# A nanobody at the surface of a bacterial GIY-YIG protein

A phenylalanine sits on a strand of the target, a bacterial GIY-YIG domain-containing protein, where all three CDR loops of the starting nanobody (VHH) meet its ring.

Target sequence: MQNKGFVYILRSLKNNKFYIGSSSNLVTRFRQHQLGYVKATRYIRPLKLELFQEYSDINLARAIEQKLKKLKRKDYVENIIRDGSIAMGP

Starting nanobody: EVQVVESGGGLVQPGGSLRLSCAASGFSFATDIWILGWYRQAPGNQHERVAIIVDDGDSDYPDSVKGRFTISRDNAKNTGYLQMNSLKSEDTAVYYCATLIERGSDTAILYWGQGTQVTVSS

In silico complex, binder last:
Amino acid sequence: MQNKGFVYILRSLKNNKFYIGSSSNLVTRFRQHQLGYVKATRYIRPLKLELFQEYSDINLARAIEQKLKKLKRKDYVENIIRDGSIAMGP
Amino acid sequence: EVQVVESGGGLVQPGGSLRLSCAASGFSFATDIWILGWYRQAPGNQHERVAIIVDDGDSDYPDSVKGRFTISRDNAKNTGYLQMNSLKSEDTAVYYCATLIERGSDTAILYWGQGTQVTVSS
């Protein structure tokens, strides 16, 4: 049984930088970010959910997350947000 | 069973307005934790997000619709909305509402409606 996975992009309202993540339960994961339970984003709160996208399983979502992080390109993330979808494959 | 059903699509002239509705059942906007989105798909394109609202009321939009589209919900009617103003021909698409709801331990499911057609044409 495969659970769906979600890639998501948050924007820090503190420093305007983006955070990219993945989760099988984005509803709970986003709440954890906002409450300060996620170390990577704790000190850049408040956070805005800019976009999320569903993938057929969490492993695929993780692969997309890693690919986006390796690009290290704020302008590419801005284009994804402008376009409203992530077009790349794993 | 969670379901969402869109309504309110149609044919409208450029510059016009439409209000789309997303009637929800099987969960409660008032008492559950959720994320609601509106998406659109034109022929030959991928789905694109046109609005997201989270349960605390924060919303977000891509630049292409910002200032023209507004997402909201009415907890009493258990219904989400997309107000679309100043419509343009490039807004022509099938519009879907979708809600992300926690199900079981550590799992969320994205529930999609069947879509409603919006056509902006002279």

That phenylalanine is target F52. Numbering runs sequentially along each chain rather than by an antibody scheme, and residues belong to the nanobody unless marked as the target's. All structures and binding effects here are computed, not measured. Each mutant is built on the reference, meaning the best design so far, and compared with it.

## CDR2 at the charged strand

Q: Would D60->S in CDR2 be considered an affinity-maturing change?

A: Yes, predicted affinity rises sharply. D60 forms a salt bridge with target K48, but also lies close to the negative charge of target E50. Serine gives up the bridge and hydrogen-bonds to the side chain and backbone of target E50, so it probably turns a repulsion into an attraction. This mutant becomes the reference.

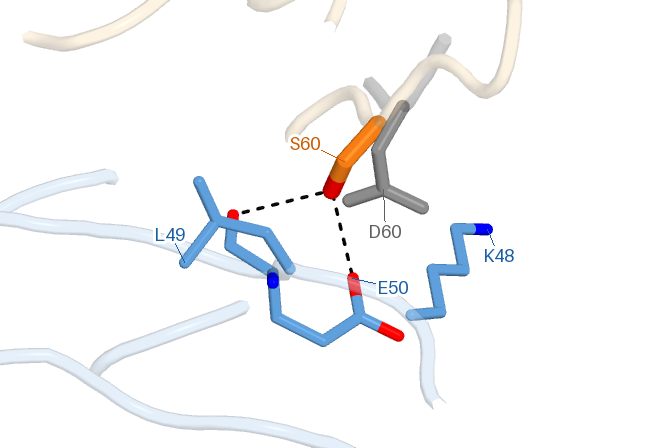
D60->S beside target K48, L49 and E50, with the old side chain gray, the new one orange and target residues blue. The close-ups each come from a single predicted structure, whose polar contacts are dashed; only those that persist from model to model count as bonds in the text.

## CDR3 and CDR1 on the hydrophobic patch

Q: Can the CDR3 mutant L110->Y out-bind the reference?

A: No, it is predicted to fall short. Leucine rests against target F52 and E54, and tyrosine keeps both while reaching target F6. Elsewhere, however, framework residues Q46 and R49 lose hydrogen bonds to target S85 and I81, suggesting that the larger ring shifts how the nanobody sits.

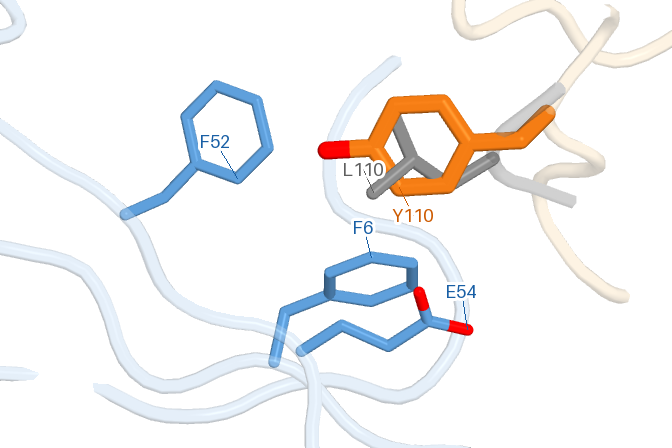
L110->Y with target F6, F52 and E54.

Q: Does L100->Y in CDR3 damage binding to the target?

A: It does; predicted binding suffers badly. Leucine nestles among target F6, L26, V27 and F52. Tyrosine adds hydrogen bonds to the backbone of target S24 and L26 but leaves target F52, and the polar gains apparently cannot replace a close hydrophobic fit.

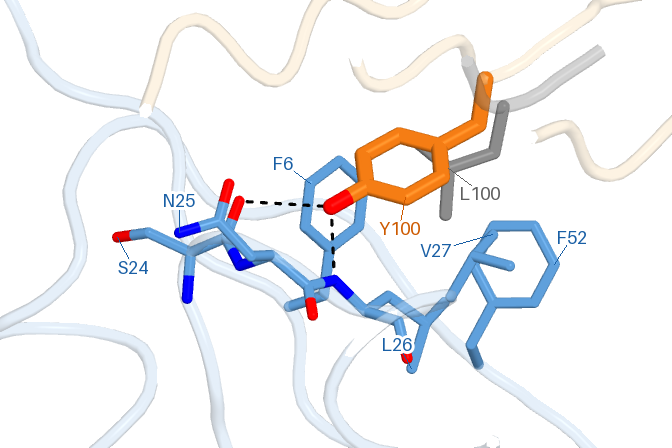
L100->Y among target F6, S24, L26, V27 and F52.

Q: Would L100->R mature affinity?

A: No, it severely erodes predicted affinity. The mutant has no reliable modelled placement, so its contacts are unknown. A charge is probably costly in the nonpolar spot that leucine fills.

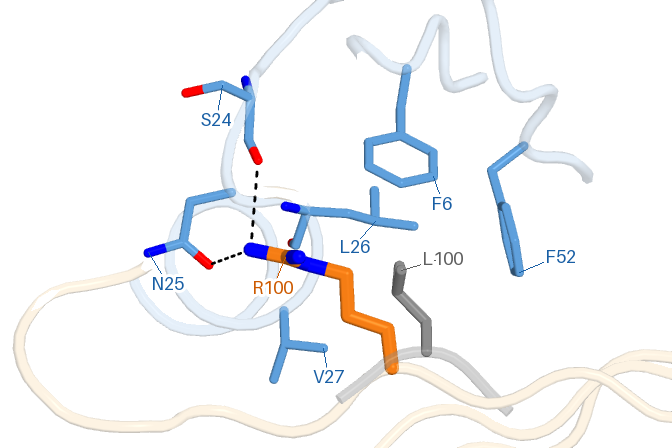
L100->R with target F6, L26, V27 and F52.

Q: Can A108->G, also in CDR3, beat the reference?

A: No, the prediction is a tie. Alanine makes a backbone-to-backbone hydrogen bond with target S24 and leans on target N25, whereas glycine only grazes them. New contacts from I35 and E102 to target V27 may compensate. The reference keeps alanine.

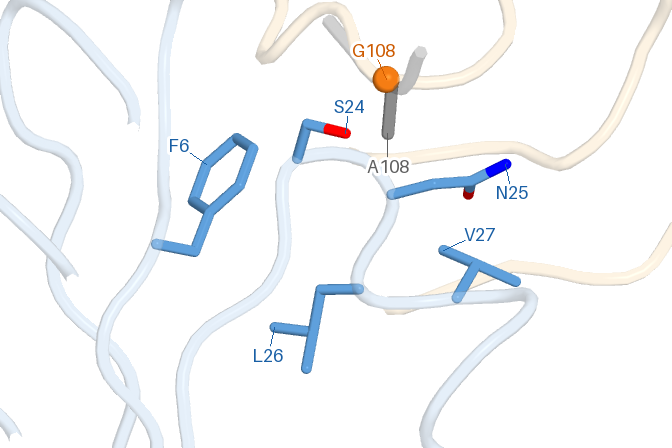
A108->G near target F6, S24 and N25.

Q: Is I35->T in CDR1 harmful to binding?

A: It is; modelled binding drops steeply. Isoleucine spans target L26, L49 and F52, while threonine reaches only the last of these. The smaller, more polar side chain probably leaves the hydrophobic patch poorly covered.

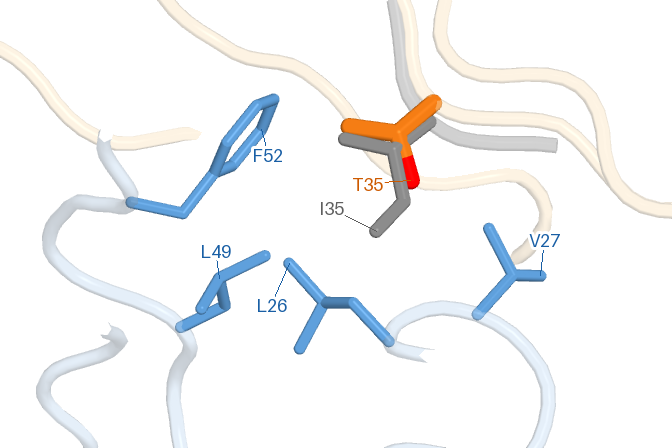
I35->T facing target L26, V27, L49 and F52.

Q: Would L100->V count as affinity maturation?

A: No, predicted affinity declines, though less than with tyrosine or arginine. Valine retains leucine's contacts with target F6, V27 and F52 but loses target L26. Its chemistry seems to suit the site, but its reach is shorter.

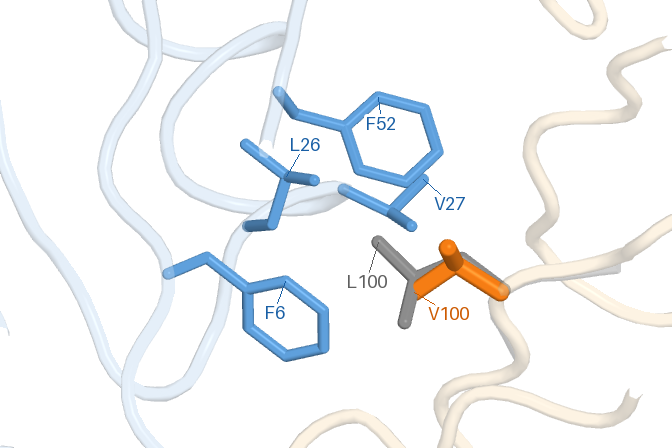
L100->V among target F6, L26, V27 and F52.

## CDR2 between helix and strand

Q: Can a mutant pairing D58->T with S59->I in CDR2 out-bind the reference?

A: Yes, it is predicted to. D58 only skims target L47, and threonine lies just as lightly against target F30, Q34 and L47. Position 59 loses its backbone hydrogen bond to target K48, while I35 gains contact with target V27. These contacts do not clearly explain the improvement, and neither change can be credited alone. Both enter the reference.

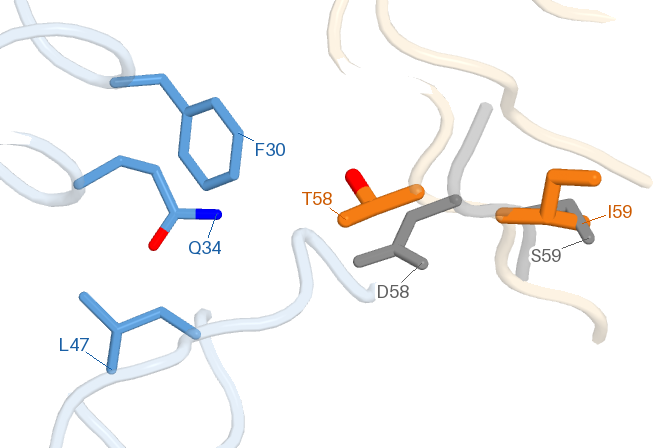
D58->T and S59->I with target F30, Q34 and L47.

Q: Does V54->E in CDR2 damage binding?

A: It does; binding is expected to be far weaker. Valine lies against target F30 and L49, and with glutamate no dependable bound structure emerges. A carboxylate would probably have to shed water here without finding a partner for its charge.

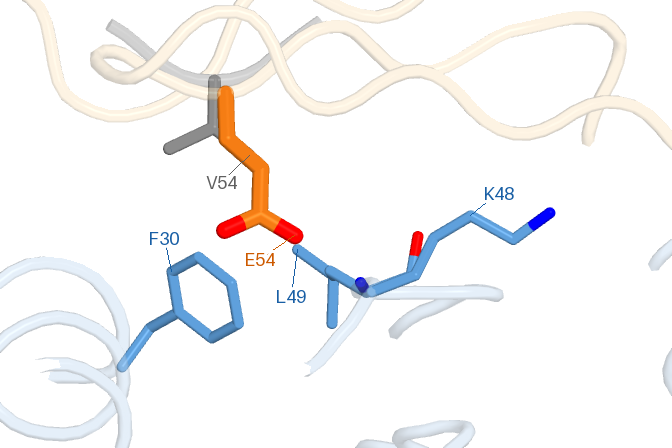
V54->E laid onto the earlier design's pose, beside target F30, K48 and L49.

## The hydrophobic patch and its edges

Q: Would I35->F be an affinity-maturing change?

A: No, it greatly erodes computed affinity. In this reference, isoleucine touches target L26, V27, L49 and F52; phenylalanine keeps only target F52. Nearby, I52 loses target L51 and V54 loses target L49. Hydrophobicity alone seems insufficient when the shape is a broad, rigid ring.

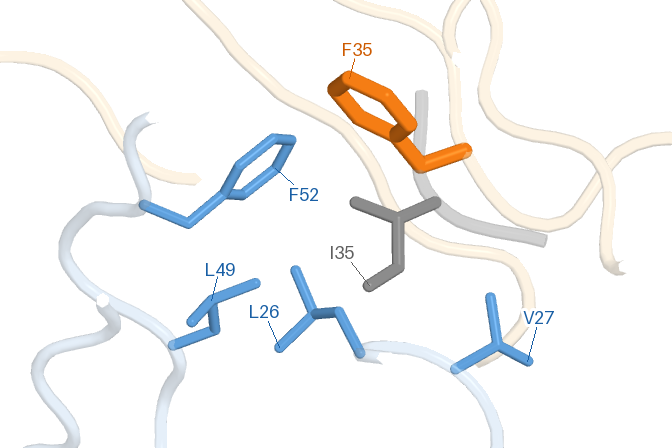
I35->F facing target L26, V27, L49 and F52.

Q: Can I33->F in CDR1, together with L110->D in CDR3, outdo the reference?

A: No, predicted binding falls far short. I33 contacts target V27 and R31, and L110 contacts target F52 and E54, but the mutant cannot be placed with confidence. Aspartate could repel target E54, or phenylalanine could crowd the helix; the pair does not separate these possibilities.

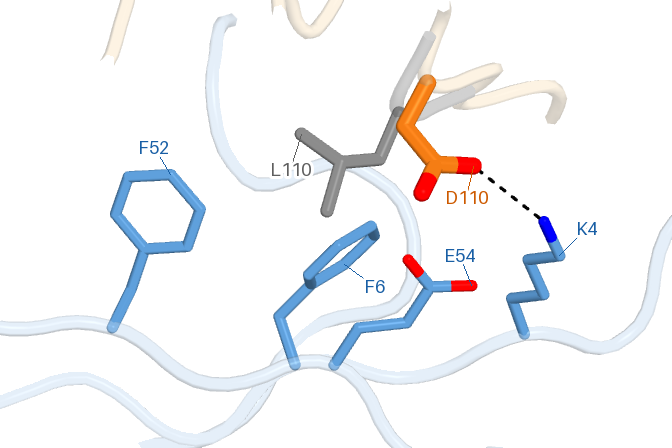
L110->D near target K4, F6, F52 and E54.

## The polar rim

Q: Do T58->V and S60->R in CDR2 together impair binding?

A: They do; predicted binding suffers heavily, and the mutant's position on the target is uncertain. T58 makes only glancing contact, whereas S60 hydrogen-bonds to target E50. Arginine may be too long for serine's place despite its complementary charge, though valine may share the blame.

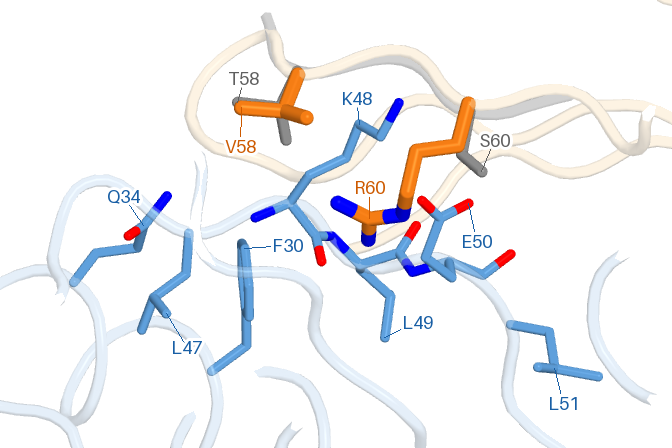
T58->V and S60->R laid onto the earlier design's pose, near target F30, Q34, L47, K48 and E50.

Q: Would D56->N in CDR2 plus S105->D in CDR3 mature affinity?

A: No, predicted affinity falls a long way. The hydrogen bond from D56 to target Q34 fades to a faint touch with asparagine. S105 brushes target N25, while aspartate finds no lasting partner, and neighbouring D106 loses its backbone hydrogen bond to target S24. Either change, or both, could be responsible.

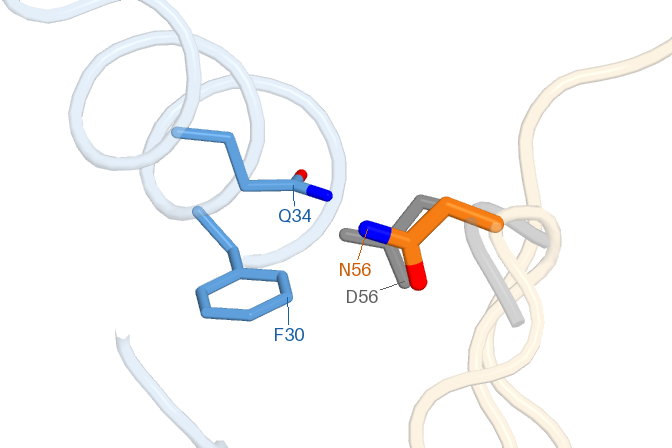
D56->N beside target F30 and Q34.

Q: Can S60->G in CDR2 with E102->M in CDR3 out-bind the reference?

A: No, it trails far behind in the prediction and yields no trustworthy complex. S60 hydrogen-bonds to target E50, and E102 to target N25 and T28. Glycine and methionine lack the groups that make those bonds, a plausible cause, although their separate costs are unknown.

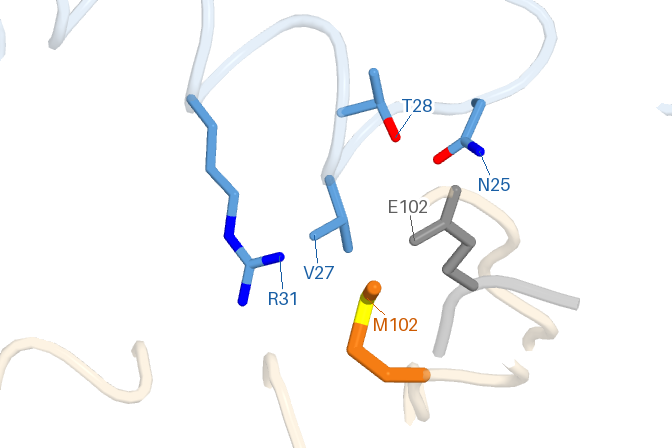
E102->M with target N25, V27, T28 and R31.

Q: Does combining D56->S with E102->V hurt binding?

A: It does; modelled binding weakens. Serine loses the hydrogen bond to target Q34, and valine exchanges those to target N25 and T28 for contact with target V27. The added nonpolar contact apparently fails to repay the combined losses.

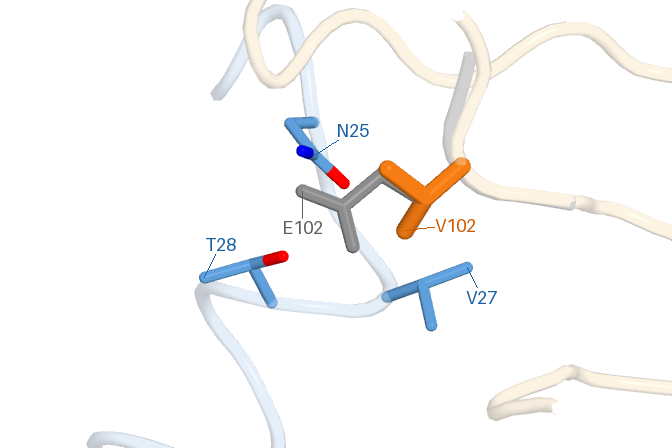
E102->V beside target N25, V27 and T28.

## CDR1 against the helix

Q: Would I33->P in CDR1 be considered affinity-maturing?

A: Yes, predicted affinity improves. Isoleucine rests on target V27 and R31, while proline scarcely reaches the former. Elsewhere, I52 gains contact with target L49 and E102 with target V27, though S60 loses its bond to the backbone of target E50 and K66 approaches the like-charged target K48. The contacts give no clear explanation; proline may stiffen the loop in a useful shape. The change joins the reference.

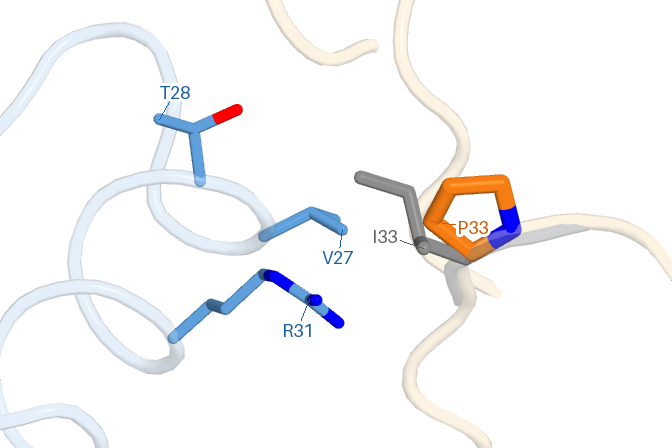
I33->P near target V27, T28 and R31.

Q: Can the I35->E mutant out-bind the reference?

A: No, it is predicted to bind far more weakly. Isoleucine now sits against target L26, V27 and L49, and glutamate leaves no convincing bound arrangement. Alongside threonine and phenylalanine, this suggests that the position needs both nonpolar chemistry and a suitable size.

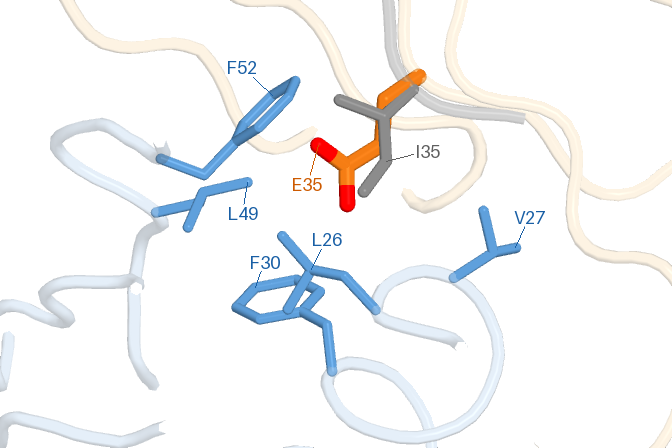
I35->E laid onto the earlier design's pose, among target L26, V27, F30, L49 and F52.

## The whole interface

The best design of the series carries I33->P, D58->T, S59->I and D60->S, and is predicted to bind far better than the start, with a confidently modelled interface.

Final nanobody: EVQVVESGGGLVQPGGSLRLSCAASGFSFATDPWILGWYRQAPGNQHERVAIIVDDGTISYPDSVKGRFTISRDNAKNTGYLQMNSLKSEDTAVYYCATLIERGSDTAILYWGQGTQVTVSS

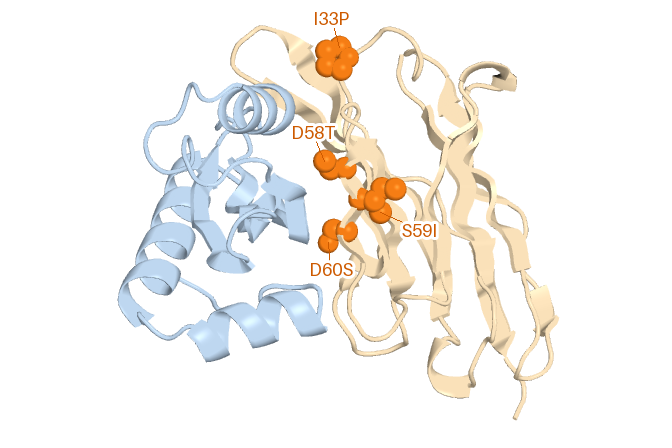
The final complex, with the target pale blue, the binder pale orange and side chains that differ from the start as orange spheres.

The predictions favor medium-sized aliphatic side chains over the patch formed by target F6, L26, V27, F30, L49 and F52. I35 and L100 outperform every replacement tried, and V54, L110 and the unvaried I52 complete the cover. Charges at 35, 54 or 100, aromatic rings at 35, 100 or 110, and shorter side chains at 35 or 100 are all disfavored.

Around that patch, the predictions favor a small, neutral hydrogen-bonding residue at 60, avoiding an acid beside target E50. They also support keeping D56 for target Q34 and E102 for target N25 and T28, although that evidence comes only from paired changes. Framework Q46 and R49 add hydrogen bonds to the target's backbone, but their worth is untested. Finally, proline at 33 and the pair T58 and I59 are favored despite making little direct contact, perhaps because they shape the loops that carry the interface.